# Fitting a nanobody to a Crp/Fnr family regulator

This site poses a problem of mixed chemistry: a binder has to cover aromatic and aliphatic side chains while accommodating the lysines, glutamates and glutamines among them. The target is a Crp/Fnr family transcriptional regulator from Emticicia, possibly a single domain, and the binder is a 121-residue nanobody. All structures and outcomes here are computed, not measured, however plausible they look.

Target: MLPEYENYLQFILKLSPLSQESINALVPFLHQRTFSRKDFLVLQGNVSDELHFIISGSVREYFEDANANEINTWFGFENAIAISTHSFFSQKPSLTHIQALEDTRTIVLKYDDIQQLYGRFHEIERLGRIITEQYLVQIEEMKIILQTLTARQRYQYLLQHKPEFVQRIPLKYLASFLGIKLETLSRVRGQKD

Starting nanobody: QVQLVESGGGLVQAGGSLRLSCAASGFTFNILDMAWYRQAPGKEREWVAAIYVPSGITRYADSVKGRFTISRDNAKNTVYLQMNSLKPEDTAVYYCNVFTLDIFFQLFDYWGQGTQVTVSA

Numbering runs sequentially along each chain, not by an antibody scheme. Each design edits the template, meaning the best binder so far. Edited residues belong to the binder, and the partners they touch belong to the target.

## 1. Phe29Asn + Ile57Thr + Arg59Ser + Asp102Glu

Phe29 in CDR1 rests on His161. In CDR2, Ile57 touches Pro17 and Arg59 grazes it, while CDR3's Asp102 forms a salt bridge with Lys162. With these edits, the binder is predicted to fall far short of the template. No reliable pose emerges, so the cause is unclear.

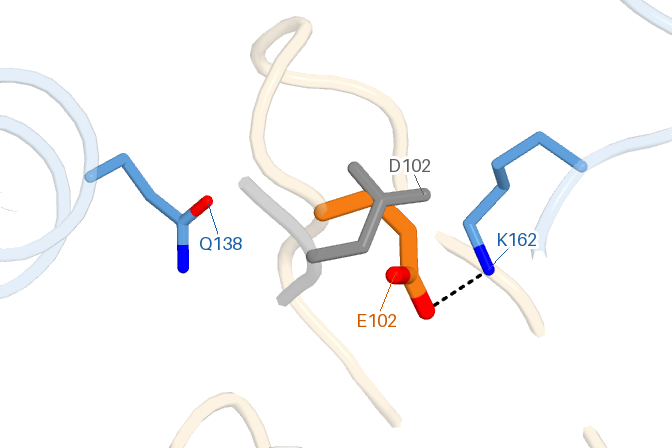
Asp102Glu near Gln138 and Lys162, with the old side chain gray, the new one orange and target residues blue. Dashes in these pictures mark polar contacts in a single prediction; the text counts only contacts that most of the models share.

## 2. Phe29Ser + Asn30Ile + Gln106Arg + Leu107Phe

Phe29 contacts His161, and Asn30 hydrogen-bonds to Gln134 and Gln138. In CDR3, Gln106 skims the region around Phe77 and Leu107 touches Phe11. Predicted affinity declines. The pose is uncertain, though isoleucine cannot make Asn30's side-chain hydrogen bonds.

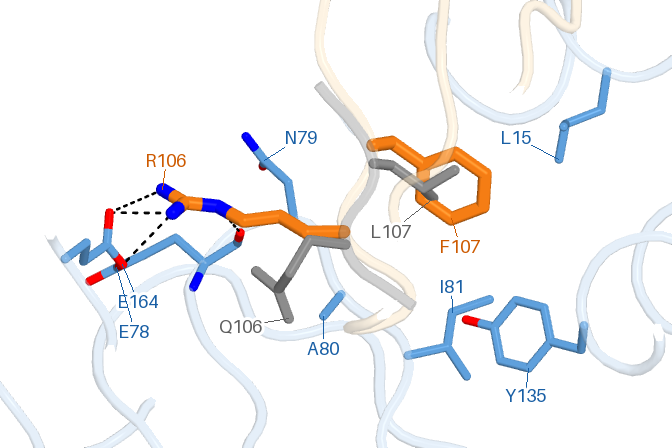
Gln106Arg + Leu107Phe near Leu15, Glu78, Ile81 and Tyr135.

## 3. Tyr52Trp + Leu107Phe

Tyr52 in CDR2 hydrogen-bonds to the Leu13 backbone and lies along Lys14 through Pro17; Leu107 touches Phe11. The pair is classed as strongly affinity-enhancing in the prediction and becomes the template. Trp52 bonds to the backbones of both Leu13 and Lys14, while Phe107 reaches Phe11, Leu15, Ile81 and Tyr135. Larger rings probably cover this surface better, though their contributions cannot be separated.

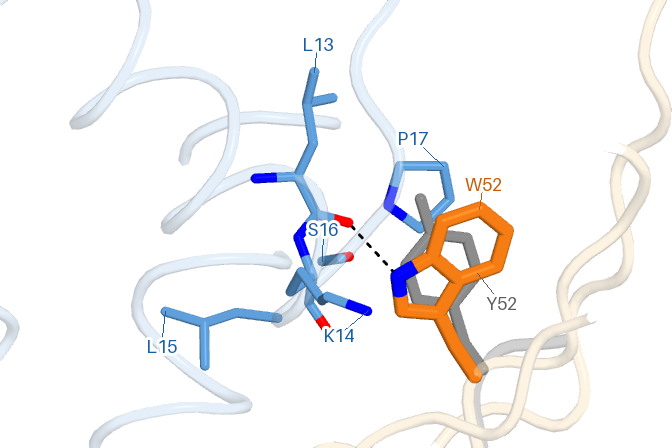
Tyr52Trp beside Leu13 through Pro17.

## 4. Asn30Arg + Phe105Glu + Phe107Met + Phe108Ile

Asn30 bonds to Gln134 and Gln138. Phe105 lies against Trp74, Tyr135, Gln138 and Ile139, Phe107 covers the Phe11 patch, and Phe108 touches Lys162. The modelled binder underperforms the template badly. Glu105 keeps only Tyr135, Ile108 nearly loses Lys162, and Met107 retains most partners. Putting a carboxylate in a largely nonpolar site is a likely cost.

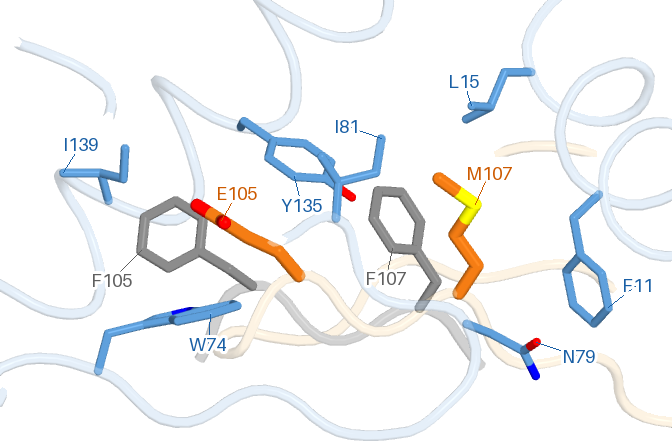
Phe107Met + Phe105Glu near Phe11, Trp74, Ile81 and Tyr135.

## 5. Leu32Glu + Asp102Leu + Gln106Leu + Phe107Val

CDR1's Leu32 touches Gln134, Asp102 pairs with Lys162, Gln106 bonds to the Phe75 backbone, and Phe107 covers the Phe11 patch. Computed affinity drops steeply, with no dependable pose. Losing two polar side chains and a ring could each contribute.

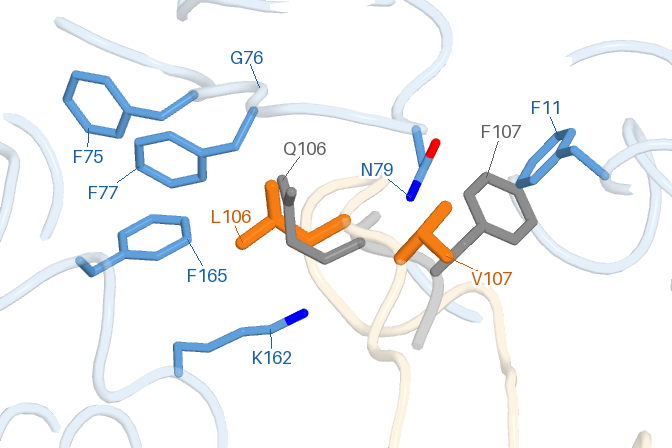
Gln106Leu + Phe107Val near Phe11, Phe75 and Phe165.

## 6. Asp102Tyr + Ile103Gly

Asp102 pairs with Lys162, and Ile103 contacts Ile145 and Tyr157 while its backbone bonds to Gln138. The prediction marks these edits as strongly affinity-reducing. The binder cannot be placed confidently; removing the charge and loosening CDR3 with glycine are both plausible causes.

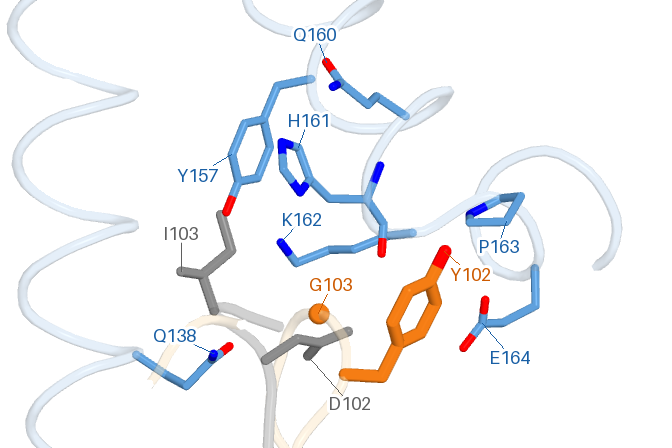
Asp102Tyr + Ile103Gly near Gln138, Tyr157 and Lys162.

## 7. Leu32Met + Ser55Thr + Leu101Val + Phe108Tyr

Leu32 touches Gln134, and CDR2's Ser55 has no stable partner. Leu101 lies against Gln134, Tyr135 and Gln138, and Phe108 against Lys162. With these edits, the binder is predicted to outbind the template, which it replaces. Met32 adds Leu15, Thr55 reaches Ile130, and Tyr108 hydrogen-bonds to Lys162 and Glu164, as suits a hydroxyl beside charged residues. Together these gains may outweigh Val101's lighter contact.

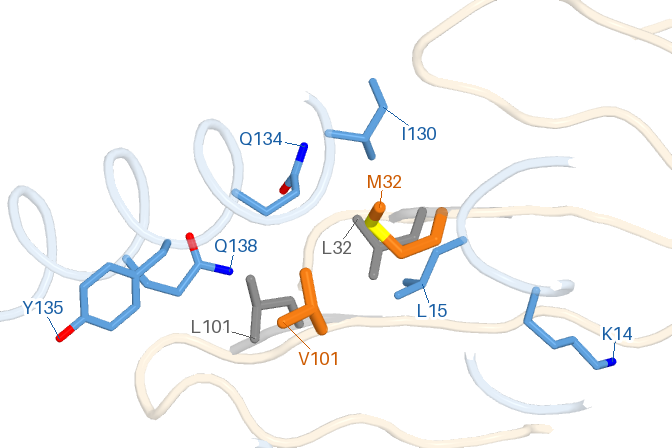
Leu32Met + Leu101Val near Leu15, Gln134 and Gln138.

## 8. Phe99Gln

Phe99 in CDR3 sits against Phe11, Lys14 and Leu15. Predicted affinity falls sharply, and no convincing pose remains. This single edit suggests that the target's N-terminal helix needs a nonpolar partner here, a role an amide fills poorly.

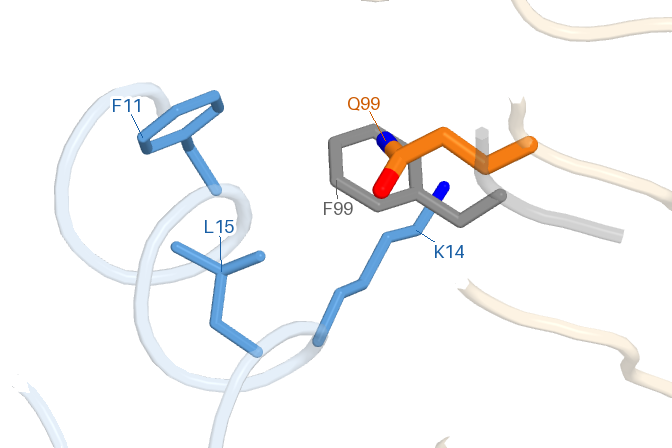
Phe99Gln beside Phe11, Lys14 and Leu15.

## 9. Asp33Gly + Asp102Phe

CDR1's Asp33 touches Lys14, and Asp102 pairs with Lys162. This design is classed as much weaker in predicted binding. Gly33 has no lasting contact, and the binder's Tyr37 and Asn97 lose their hydrogen bonds to Lys14. Phe102 touches Tyr157, His161 and Lys162, which apparently cannot offset the lost polar interactions at both lysines.

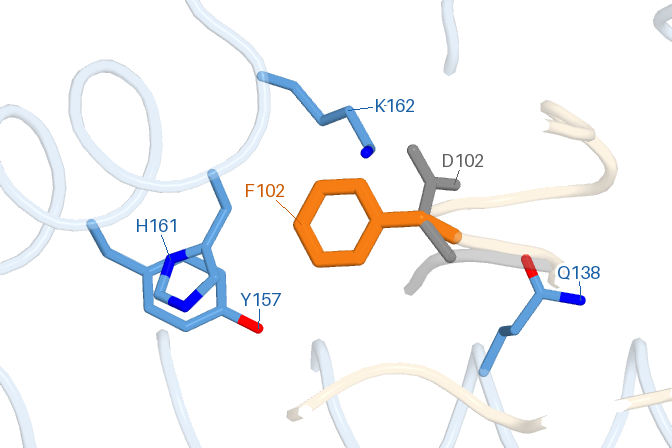
Asp102Phe near Tyr157, His161 and Lys162.

## 10. Asp33Asn

Asp33 lies against Lys14 without a salt bridge. With asparagine in place, the modelled binder outperforms the template and is carried forward. Asn33 still touches Lys14, while the binder's Asn30 and Tyr37 lose hydrogen bonds to Gln134 and Lys14, respectively. The contacts do not explain the gain; perhaps a neutral amide is cheaper to bury.

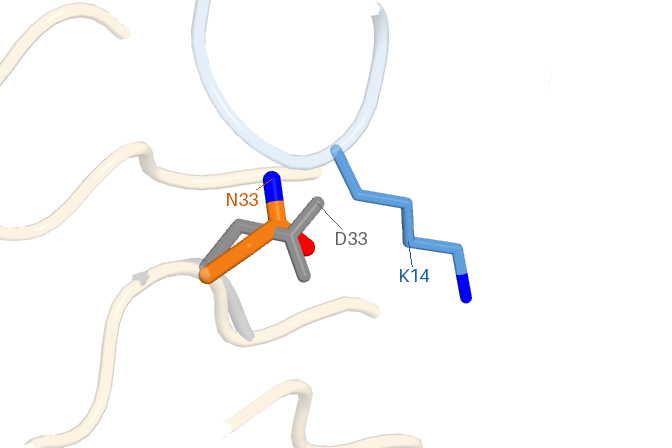
Asp33Asn beside Lys14.

## 11. Thr28His + Trp52Ile

Thr28 in CDR1 brushes Tyr157 and His161, while Trp52 bonds to the Leu13 and Lys14 backbones and covers Leu15 through Pro17. Computed affinity declines markedly. His28 contacts His161, but Ile52 keeps only Leu15, and the binder's Met32 and Asn33 lose their packing. Isoleucine probably lacks the breadth and hydrogen-bond donor that this stretch favors.

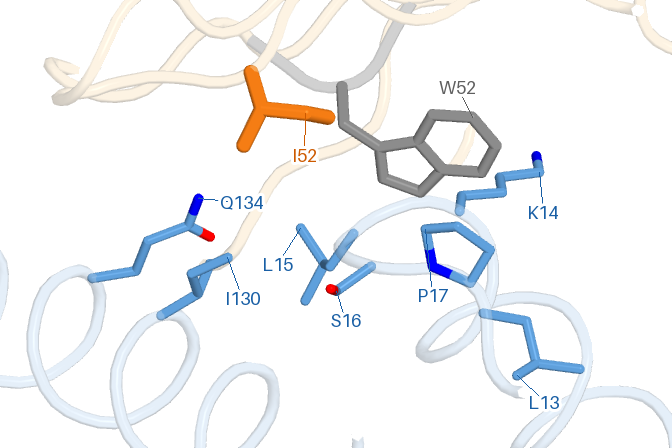
Trp52Ile near Leu13 through Pro17, Ile130 and Gln134.

## 12. Thr55Ser + Asp102Ser + Phe104Leu + Phe107Tyr

Thr55 touches Ile130, Asp102 pairs with Lys162, and Phe107 contacts Phe11 and Leu15. Phe104 occupies a pocket of Met142, Tyr157, Leu158, Lys162, Phe165 and Phe177. The set is predicted to be strongly affinity-reducing. With several contacts disturbed and no trustworthy pose, no single edit can be blamed.

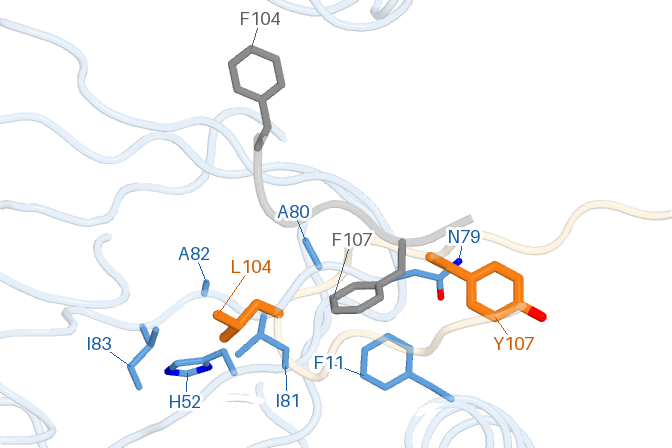
Phe104Leu + Phe107Tyr, laid onto the earlier design's pose, near Phe11, Asn79 and Ile81.

## 13. Asn97Glu + Asp102Glu + Ile103Gln + Phe104Ile

CDR3's Asn97 bonds to Lys14, Asp102 pairs with Lys162, Ile103 touches Glu141, Met142 and Tyr157, and Phe104 fills its pocket. With these edits, the binder is expected to underperform the template. Glu97 gains a salt bridge to Lys14, but Glu102 loses the one to Lys162 despite keeping the charge. Gln103 moves to Lys162 and Phe165, and Ile104 to Tyr135 and Ile139, suggesting a less favorable seating of the loop.

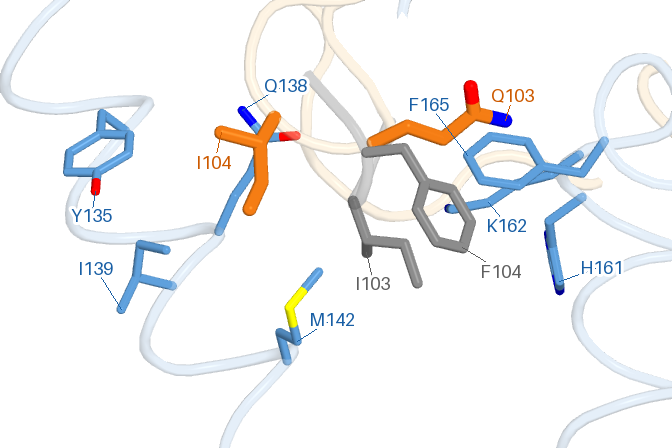
Phe104Ile + Ile103Gln near Tyr135, Ile139, Lys162 and Phe165.

## 14. Phe105Leu + Phe107Leu

Phe105 contacts Ile81, Ile131, Gln134, Tyr135 and Gln138; Phe107 contacts Phe11 and Leu15. Predicted affinity falls below the template's. Leu105 no longer reaches either isoleucine, and CDR2 loses Ile130, although Leu107 adds Asn79 and Ile81. Hydrophobicity alone seems insufficient, and the reach of a ring may matter.

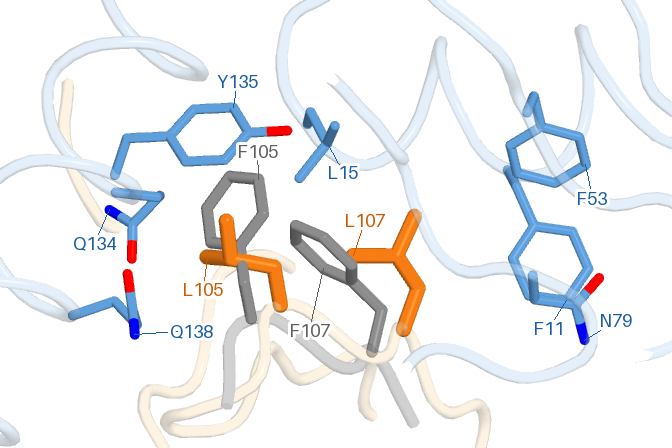
Phe105Leu + Phe107Leu near Phe11, Leu15, Asn79 and Tyr135.

## 15. Met32Gln + Asp102His + Phe104Tyr + Tyr108Gly

Met32 touches Leu15 and Gln134, Asp102 pairs with Lys162, Phe104 fills its pocket, and Tyr108 bonds to Lys162 and Glu164. The computed verdict is a large loss of affinity. Gln32 gains hydrogen bonds, but Tyr104 loses Tyr157 and Leu158, and neither His102 nor Gly108 engages Lys162. Weakening the grip around that lysine probably contributes.

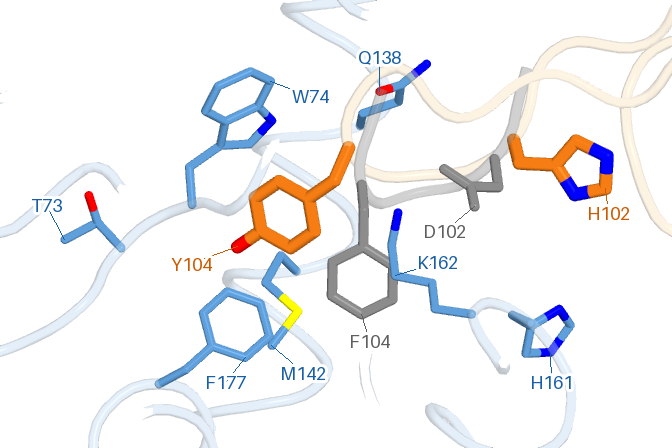
Phe104Tyr + Asp102His near Gln138, Met142, Lys162 and Phe177.

## 16. Pro54Thr + Asp102Ile

CDR2's Pro54 rests on Ile130, and Asp102 pairs with Lys162. With both edits, the modelled binder trails the template by a wide margin. Ile102 touches Lys162 but cannot balance its charge, while Thr54 and the binder's Thr55 slip from Ile130. Either loss could matter.

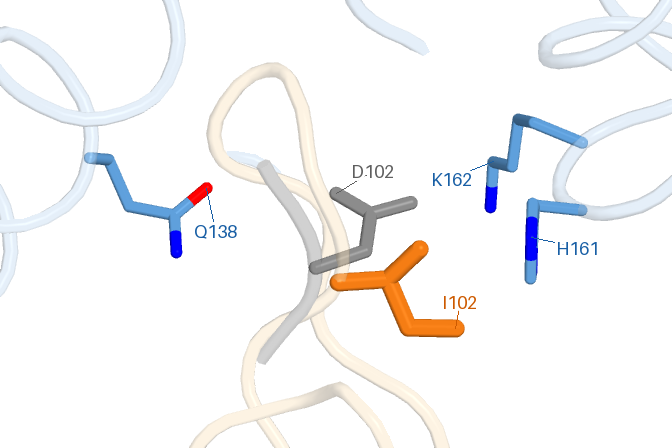
Asp102Ile near Gln138, His161 and Lys162.

## 17. Asn30Leu + Pro54Leu + Phe104Arg + Phe105Trp

Asn30 grazes the Gln134 helix, Pro54 touches Ile130, Phe104 fills its pocket, and Phe105 spans Ile81 and Tyr135. Predicted affinity declines. Arg104 leaves the pocket for a salt bridge with Glu61, Trp105 gains hydrogen bonds and packing, and Leu54 scarcely reaches Ile130. The new contacts apparently do not repay what is given up.

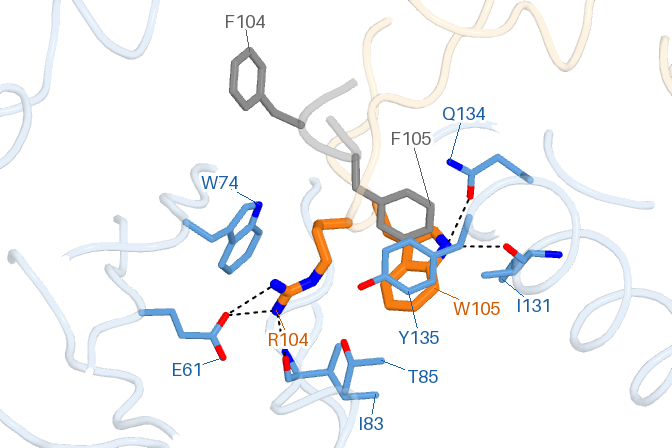
Phe105Trp + Phe104Arg near Glu61, Trp74, Ile131 and Tyr135.

## What the target wants

The best binder is design 10, carrying Leu32Met + Asp33Asn + Tyr52Trp + Ser55Thr + Leu101Val + Leu107Phe + Phe108Tyr. It is predicted to bind far better than the start, with a confidently modelled interface.

Final nanobody: QVQLVESGGGLVQAGGSLRLSCAASGFTFNIMNMAWYRQAPGKEREWVAAIWVPTGITRYADSVKGRFTISRDNAKNTVYLQMNSLKPEDTAVYYCNVFTVDIFFQFYDYWGQGTQVTVSA

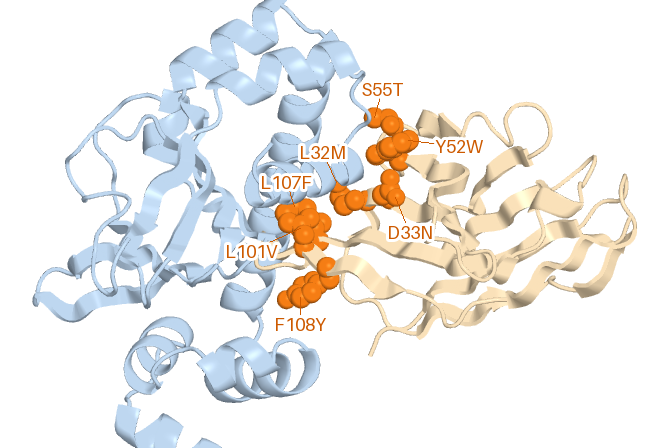
The final complex, with the target pale blue, the binder pale orange and side chains that differ from the start as orange spheres.

The predictions favor aromatic binder residues on the target's nonpolar patches: Phe99 and Phe107 over Phe11 and Leu15, Trp52 along Leu13 through Pro17, Phe104 in the Met142 pocket, and Phe105 between Ile81 and Tyr135. Around these, the binder's Met32 touches Leu15, and its Pro54 and Thr55 cover Ile130.

The favored polar residues are Asp102 and Tyr108 facing the target's Lys162, and neutral Asn33 beside its Lys14, which already pairs with the binder's Asp109.

The predictions argue against shrinking the rings, putting charges in their place, or replacing Asp102. Every design altering Asp102 or Phe104 fares worse, though always with other edits present; only the preferences at binder positions 33 and 99 rest on single edits.